Mutations in a minibinder against a bacterial RelE-family toxin

Target, the RelE-family toxin of a toxin-antitoxin system: MSFEVKTTPHFEREAKILAKRYKSFKADMKDFIESLEKNPMQGDELSPGIRKIRLAIVSKGKGKSGGARVITYTICASESEGRVYLVDVYDKSDFSTVSVSILKKIISEQGIL

Starting binder, 67 residues: QEAAEHEAMIRLLLTNPKLPASERASLRDLLREVKAAAGDESEEAKAFWIYVRRNLRSYKEYYIDDQ

Predicted structure:
């Protein structure tokens, strides 16, 4: 299977906030993306193609459960190829959940479909 | 009220020349939605207002505070 990881404008804005807040965040995200390229079907599926994946923020020191959440959207180009879009990322300390209807709105605004 | 503050922030962001066309279009849509939802305190609107606060915070930090 070969899945390409792509960012979105919304994700980039939210990620920049976390990168400023947590010294380790850029490195944590790099490790996360490498993991996602190897296993794109991680985390919890909130709706078809929409997943929430835990990411540990090393400098925050709270492990995966107390770190960030990354929202992904997967589009299959074929049975074994596709793209995983990074749609959103948030600090669990800021939000406990995010509405699926809001996530679908964010996805539609990114020009993916 | 809070809706008026959000409208003002969106209008300020829309004056920023560094804003890409796709995000400018998204902000114009958001402005329309905020106007339409003004005064709505229903449970459905609560999720929308949380999203608006979060989204405008990140736009402001990205395009105004960091520039």
């Amino acid at each position: 299977m070969s899945f390409e990881v792509k960012t979105t404008p919304h994700f980039e804005r939210e990620a920049k906030i976390l990168a400023k807040r947590y010294k380790s965040f850029k490195a944590d995200m790099k490790d996360f993306i490498e993991s996602l390229e190897k296993n794109p079907m991680q985390g919890d599926e909130l709706s078809p193609g929409i997943r929430k994946i835990r990411l540990a923020i090393v400098s925050k020191g709270k492990g995966k459960s107390g770190g960030a959440r990354v929202i992904t959207y997967t589009i299959c180009a074929s049975e074994s190829e596709g793209r995983v879009y990074l749609v959103d990322v948030y600090d669990k300390s800021d939000f406990s959940t995010v509405s699926v209807s809001i996530l679908k709105k964010i996805i539609s605004e990114q020009g993916i479909l | 009220q809070e809706a008026a503050e959000h409208e003002a922030m969106i209008r300020l962001l829309l004056t920023n020349p560094k804003l890409p066309a796709s995000e400018r279009a998204s902000l114009r849509d958001l402005l329309r939605e905020v106007k339409a939802a003004a005064g709505d305190e229903s449970e459905e609107a609560k999720a929308f207002w949380i999203y608006v606060r979060r989204n405008l915070r990140s736009y402001k930090e990205y395009y105004i505070d960091d520039q």

The site includes a charged target helix carrying R13, E14, K16 and K20, a strand carrying D88 and V89, and a more hydrophobic region around F95, I102 and I106, bordered by K105 and E109. Helix 3 of the binder makes most of the starting contacts, while helix 2 adds salt bridges from E23 to target R13 and from E33 to target K105. All structures and effects described here come from computation, not experiment. Each mutant is built on and compared with the template, the best binder up to that point.

With S22->L, predicted binding to the target rises sharply. The serine, in binder helix 2, has no consistent partner, whereas the leucine lies against target Q110. A longer, nonpolar side chain probably covers surface that serine cannot reach. This mutant becomes the template.

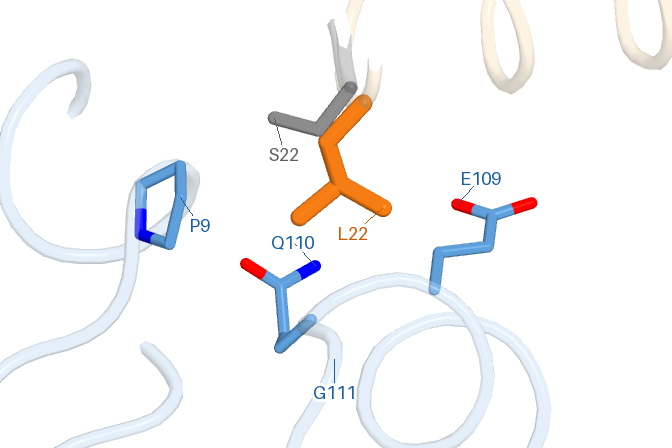
S22->L with target P9, E109, Q110 and G111, showing the old side chain in gray, the new one in orange and target residues in blue. Only one of the repeated predictions is pictured each time, with dashes for its possible hydrogen bonds; the text goes by what most predictions agree on, which may be fewer bonds.

The modelled interaction of the E33->D, A47->V mutant loses much strength against the template. In helix 2, the shorter aspartate keeps the salt bridge to target K105. In helix 3, A47 grazes target S99 and I102, and valine grazes only S99. These small changes do not explain the loss, although valine's lower helix propensity may contribute.

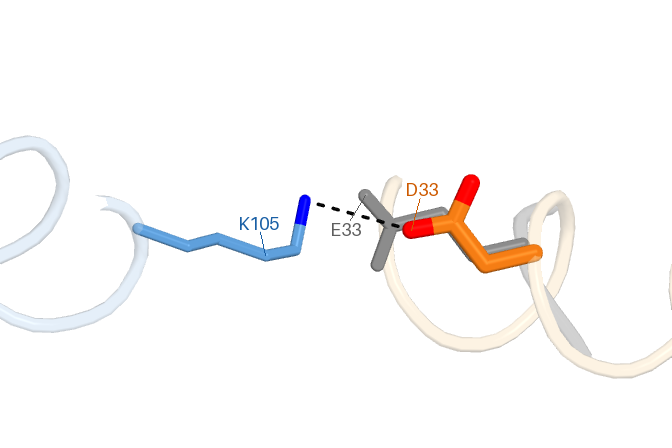
E33->D beside target K105.

For Y51->N with R54->M, predicted affinity is much worse. In template helix 3, Y51 rests on target I102, K105 and I106. Binder R54 lies against target E14 and F95, forms salt bridges with E14 and D88, and hydrogen-bonds to the V89 backbone. The mutant cannot be placed reliably on the target, plausibly because it gives up both an aromatic surface and a well-paired positive charge.

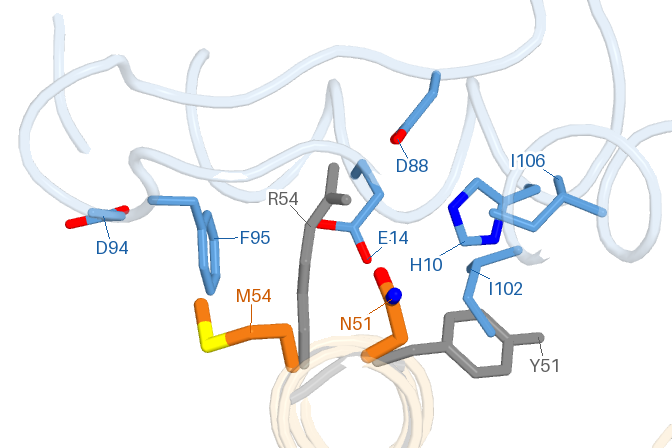
R54->M and Y51->N laid onto the template's pose, with target residues including E14, D88, F95, I102 and I106.

Given L22->F, computed binding drops steeply. Leucine's contact with target Q110 gives way to a contact between the ring and target P9, and binder R57 gains a salt bridge to target D94. Hydrophobicity alone thus seems insufficient at position 22, where a large, flat ring may fit less well than leucine.

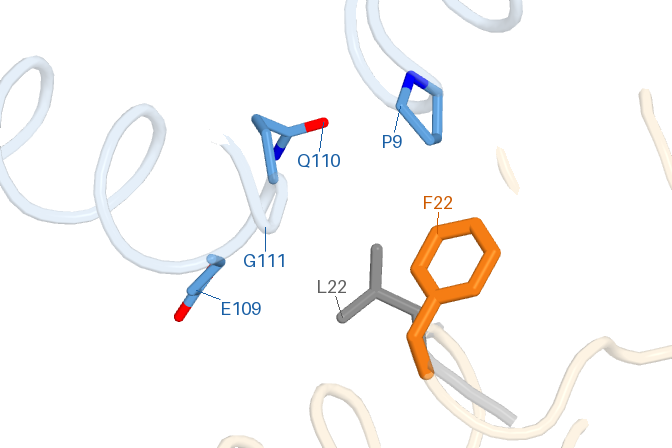
L22->F among target P9, E109, Q110 and G111.

The I50->V, Y59->P mutant is predicted to interact far more weakly than the template. Binder I50 normally sits against target F95, and Y59 against target R13, but the mutant has no dependable bound arrangement. Proline lacks the backbone NH needed for helical hydrogen bonding and may distort helix 3, while valine offers F95 less surface. Their effects cannot be separated.

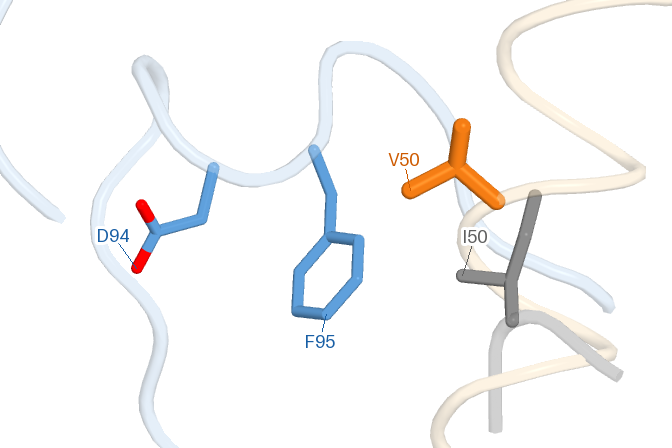
I50->V beside target D94 and F95.

Next come Y51->V and R54->Y, and expected affinity worsens greatly. The model settles on no convincing complex, so new contacts cannot be assigned. Valine is probably too small to cover target I102, K105 and I106 as Y51 does, and a neutral tyrosine cannot reproduce the salt bridges from R54 to target E14 and D88.

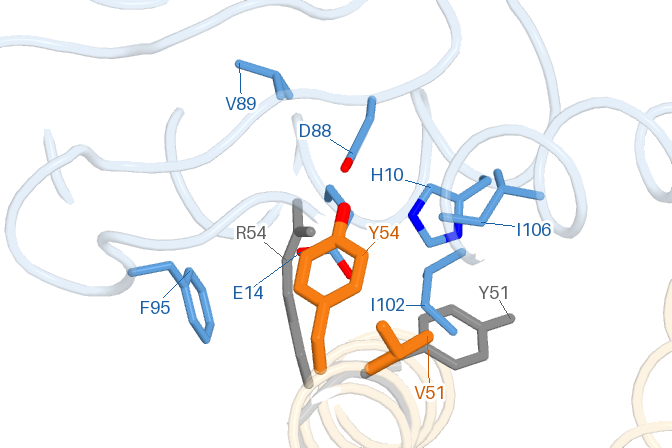
R54->Y and Y51->V laid onto the template's pose, with target residues including E14, D88, V89, I102 and I106.

Predicted binding with S58->L falls a long way. The serine, in helix 3, sits against target R13 and hydrogen-bonds to target E14, whereas the leucine mutant cannot be positioned with confidence. Leucine removes the hydroxyl and adds bulk, which suggests that this close approach to a charged helix suits a small, polar residue.

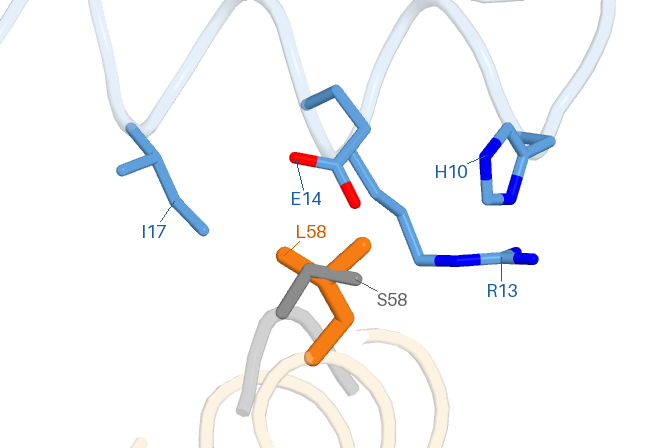
S58->L among target H10, R13, E14 and I17.

The computed interaction of the E33->I, I50->Q mutant is much weaker than the template's. Isoleucine only brushes target K105, where glutamate forms a salt bridge, and binder Y51 loses its packing against that lysine. Binder D29 takes over the bridge but lies near the like-charged target E109. Q50 still meets target F95, though a polar amide is probably a poorer partner for the ring. Either mutation could account for the loss.

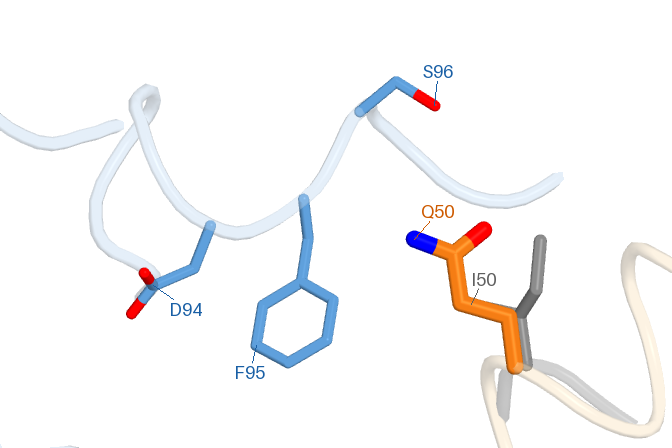
I50->Q beside target D94, F95 and S96.

For E33->D with I50->W, predicted affinity worsens. Aspartate again preserves the bridge to target K105. Tryptophan keeps the contact with target F95 and extends to V98, and binder L22 gains contact with target G111. These added contacts do not explain the decline; the shorter acid or the bulky ring may carry a geometric cost.

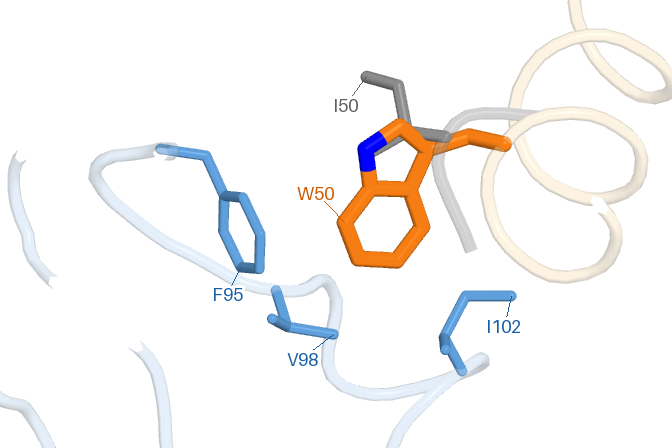
I50->W beside target F95, V98 and I102.

With L22->Q and F48->Y, modelled binding drops sharply. Glutamine exchanges leucine's packing against target Q110 for hydrogen bonds to the backbone of target E109 and Q110. In helix 3, F48 lightly touches target I102, and tyrosine adds only a glancing contact with K105. The new hydrogen bonds may not repay the cost of taking an amide out of water, but the tyrosine could also be responsible.

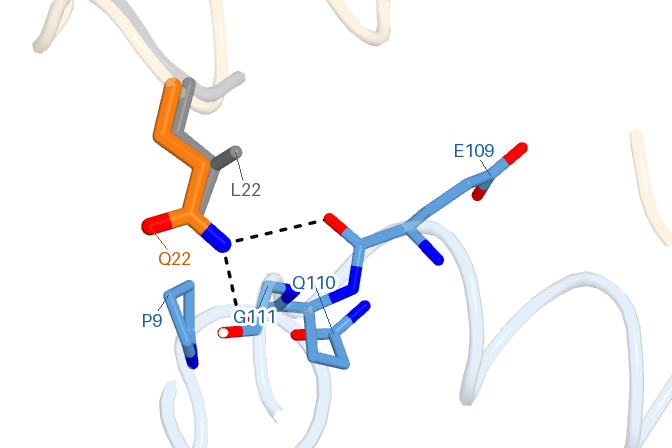
L22->Q among target P9, E109, Q110 and G111.

The Y63->I mutant loses much of the template's predicted interaction strength. Y63, late in helix 3, makes only marginal contact with target R13, yet its replacement leaves the binding mode uncertain. That contact does not explain so large an effect. The tyrosine may support the binder's own fold, or the β-branched isoleucine may disturb the helix.

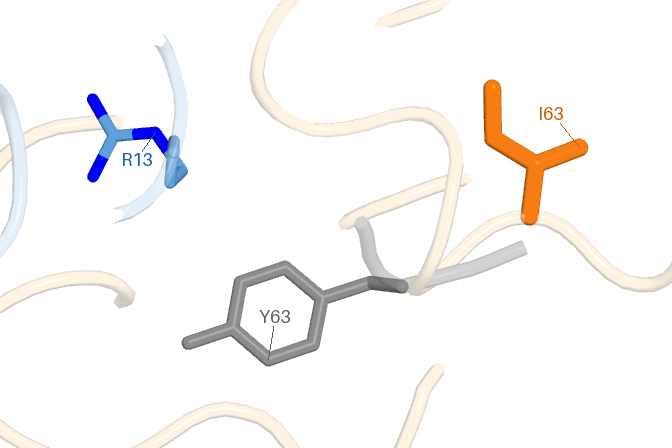
Y63->I laid onto the template's pose, beside target R13.

R54->H is next paired with Y59->E, and computed affinity is far worse. No reliable complex emerges. Histidine is shorter than arginine and mostly neutral, so it is unlikely to bridge target E14 and D88. Glutamate could in principle pair with target R13, but it removes the ring that lies against that arginine in the template.

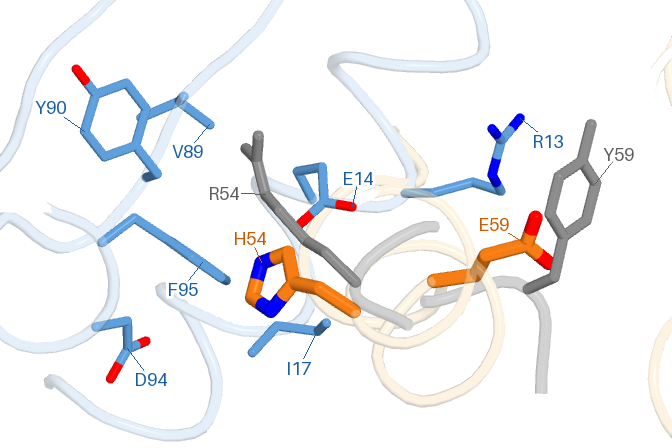
R54->H and Y59->E laid onto the template's pose, with target residues including R13, E14, V89 and F95.

Given L22->I and Y59->Q, predicted binding falls steeply. Isoleucine keeps the contact with target Q110 and adds P9, and glutamine still lies against target R13. Elsewhere, however, packing is lost between binder I50 and target F95, binder R54 and target E14, and binder S58 and target R13. This suggests that helix 3 sits less snugly, though neither mutation can be singled out.

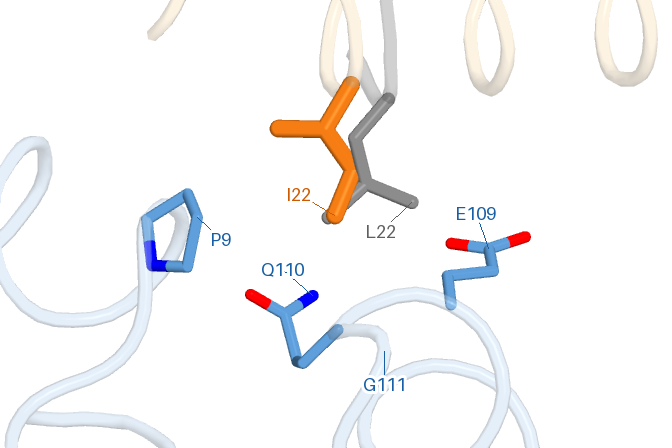
L22->I among target P9, E109, Q110 and G111.

The interaction of the F48->V, Y62->M mutant is expected to be far weaker than the template's. Binder Y62 rests on target R13 and K16, and F48 skims target I102, whereas the mutant has no well-defined placement. Methionine may cover the long basic side chains less well than a ring does, and valine may weaken helix 3 or its packing within the binder.

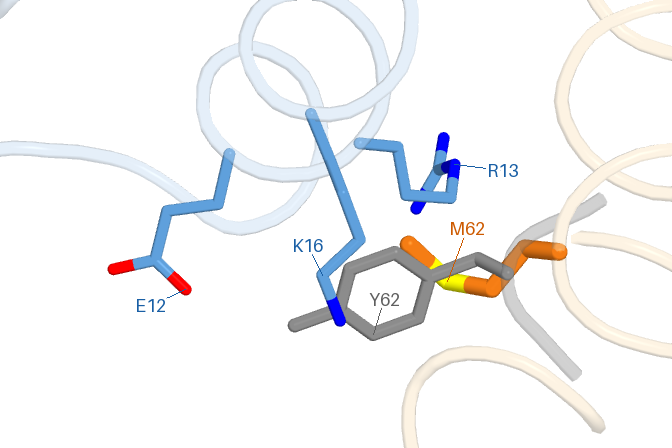
Y62->M beside target E12, R13 and K16.

For D29->N with N55->T, predicted affinity improves. D29, in helix 2, has no persistent target contact, and asparagine just reaches target K105 and E109. In helix 3, threonine keeps the hydrogen bond that N55 makes to target R13, while binder E61 loses its packing against target I17. Removing a negative charge near E109 may help, but the contacts give no clear cause and neither mutation is tested alone. Both join L22 in the new template.

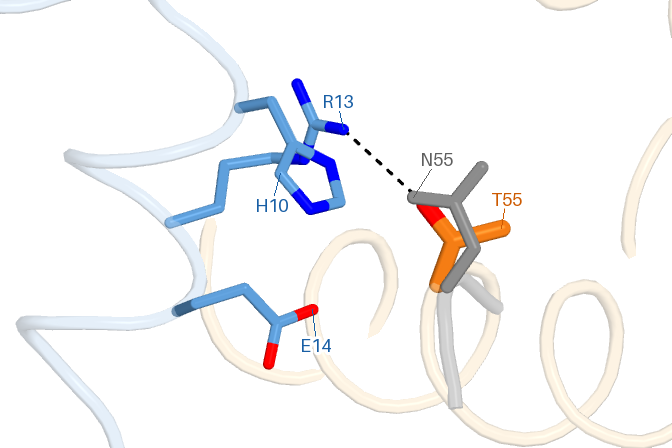
N55->T beside target H10, R13 and E14.

With F48->L, computed binding drops. Leucine, like phenylalanine, only grazes target I102. New packing appears between binder E33 and target K105, binder Y51 and target H10, and binder E61 and target I17, so lost contacts do not explain the result. The phenyl ring may instead help to hold the binder's helices in place, and the template retains it.

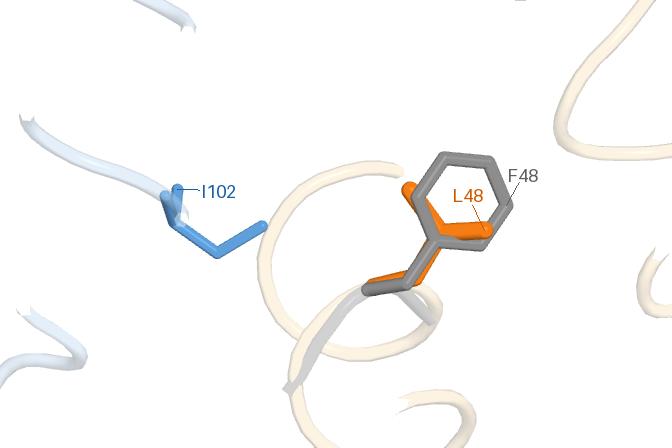
F48->L beside target I102.

The best design carries S22->L, D29->N and N55->T. It has a confidently modelled interface and is predicted to bind far better than the starting binder.

Its sequence is: QEAAEHEAMIRLLLTNPKLPALERASLRNLLREVKAAAGDESEEAKAFWIYVRRTLRSYKEYYIDDQ

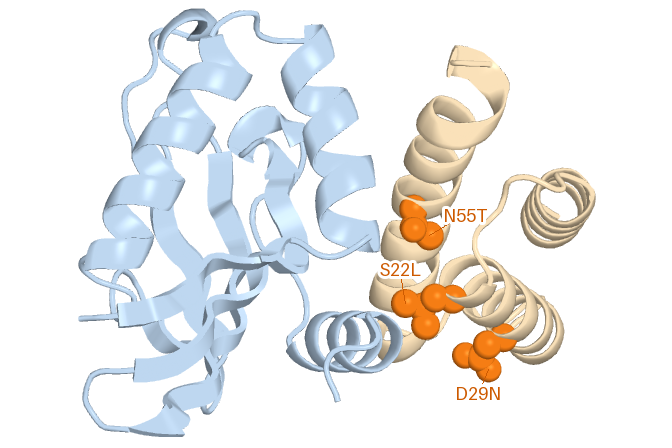
The whole final complex, with the target in pale blue, the binder in pale orange and the side chains from S22->L, D29->N and N55->T as orange spheres.

The predictions favor a binder whose helix 3 matches both the hydrophobic and the charged parts of this site. Aliphatic I50 meets target F95, aromatic Y51 covers target I102, K105 and I106, and the long, positive R54 pairs with target E14 and D88. Small, polar T55 and S58 hydrogen-bond to target R13 and E14, respectively, and the rings of Y59 and Y62 lie against R13. Acidic E23, E33, E61 and D66 pair with the target's basic R13, K105, K20 and K16, although only E33 among them is varied. In helix 2, leucine is the best residue tried at position 22, and a neutral N29 is favored in combination with T55.

Single mutations argue against phenylalanine at binder position 22, leucine at 48 or 58, and isoleucine at 63, so even aromatic residues with little target contact are worth keeping. Paired mutations argue, less specifically, against removing the charge of R54 or the interface tyrosines, changing E33 or I50, or placing proline in helix 3. Extra contacts alone do not ensure better predicted binding, which appears to depend on a side chain of suitable size, shape and charge at each position.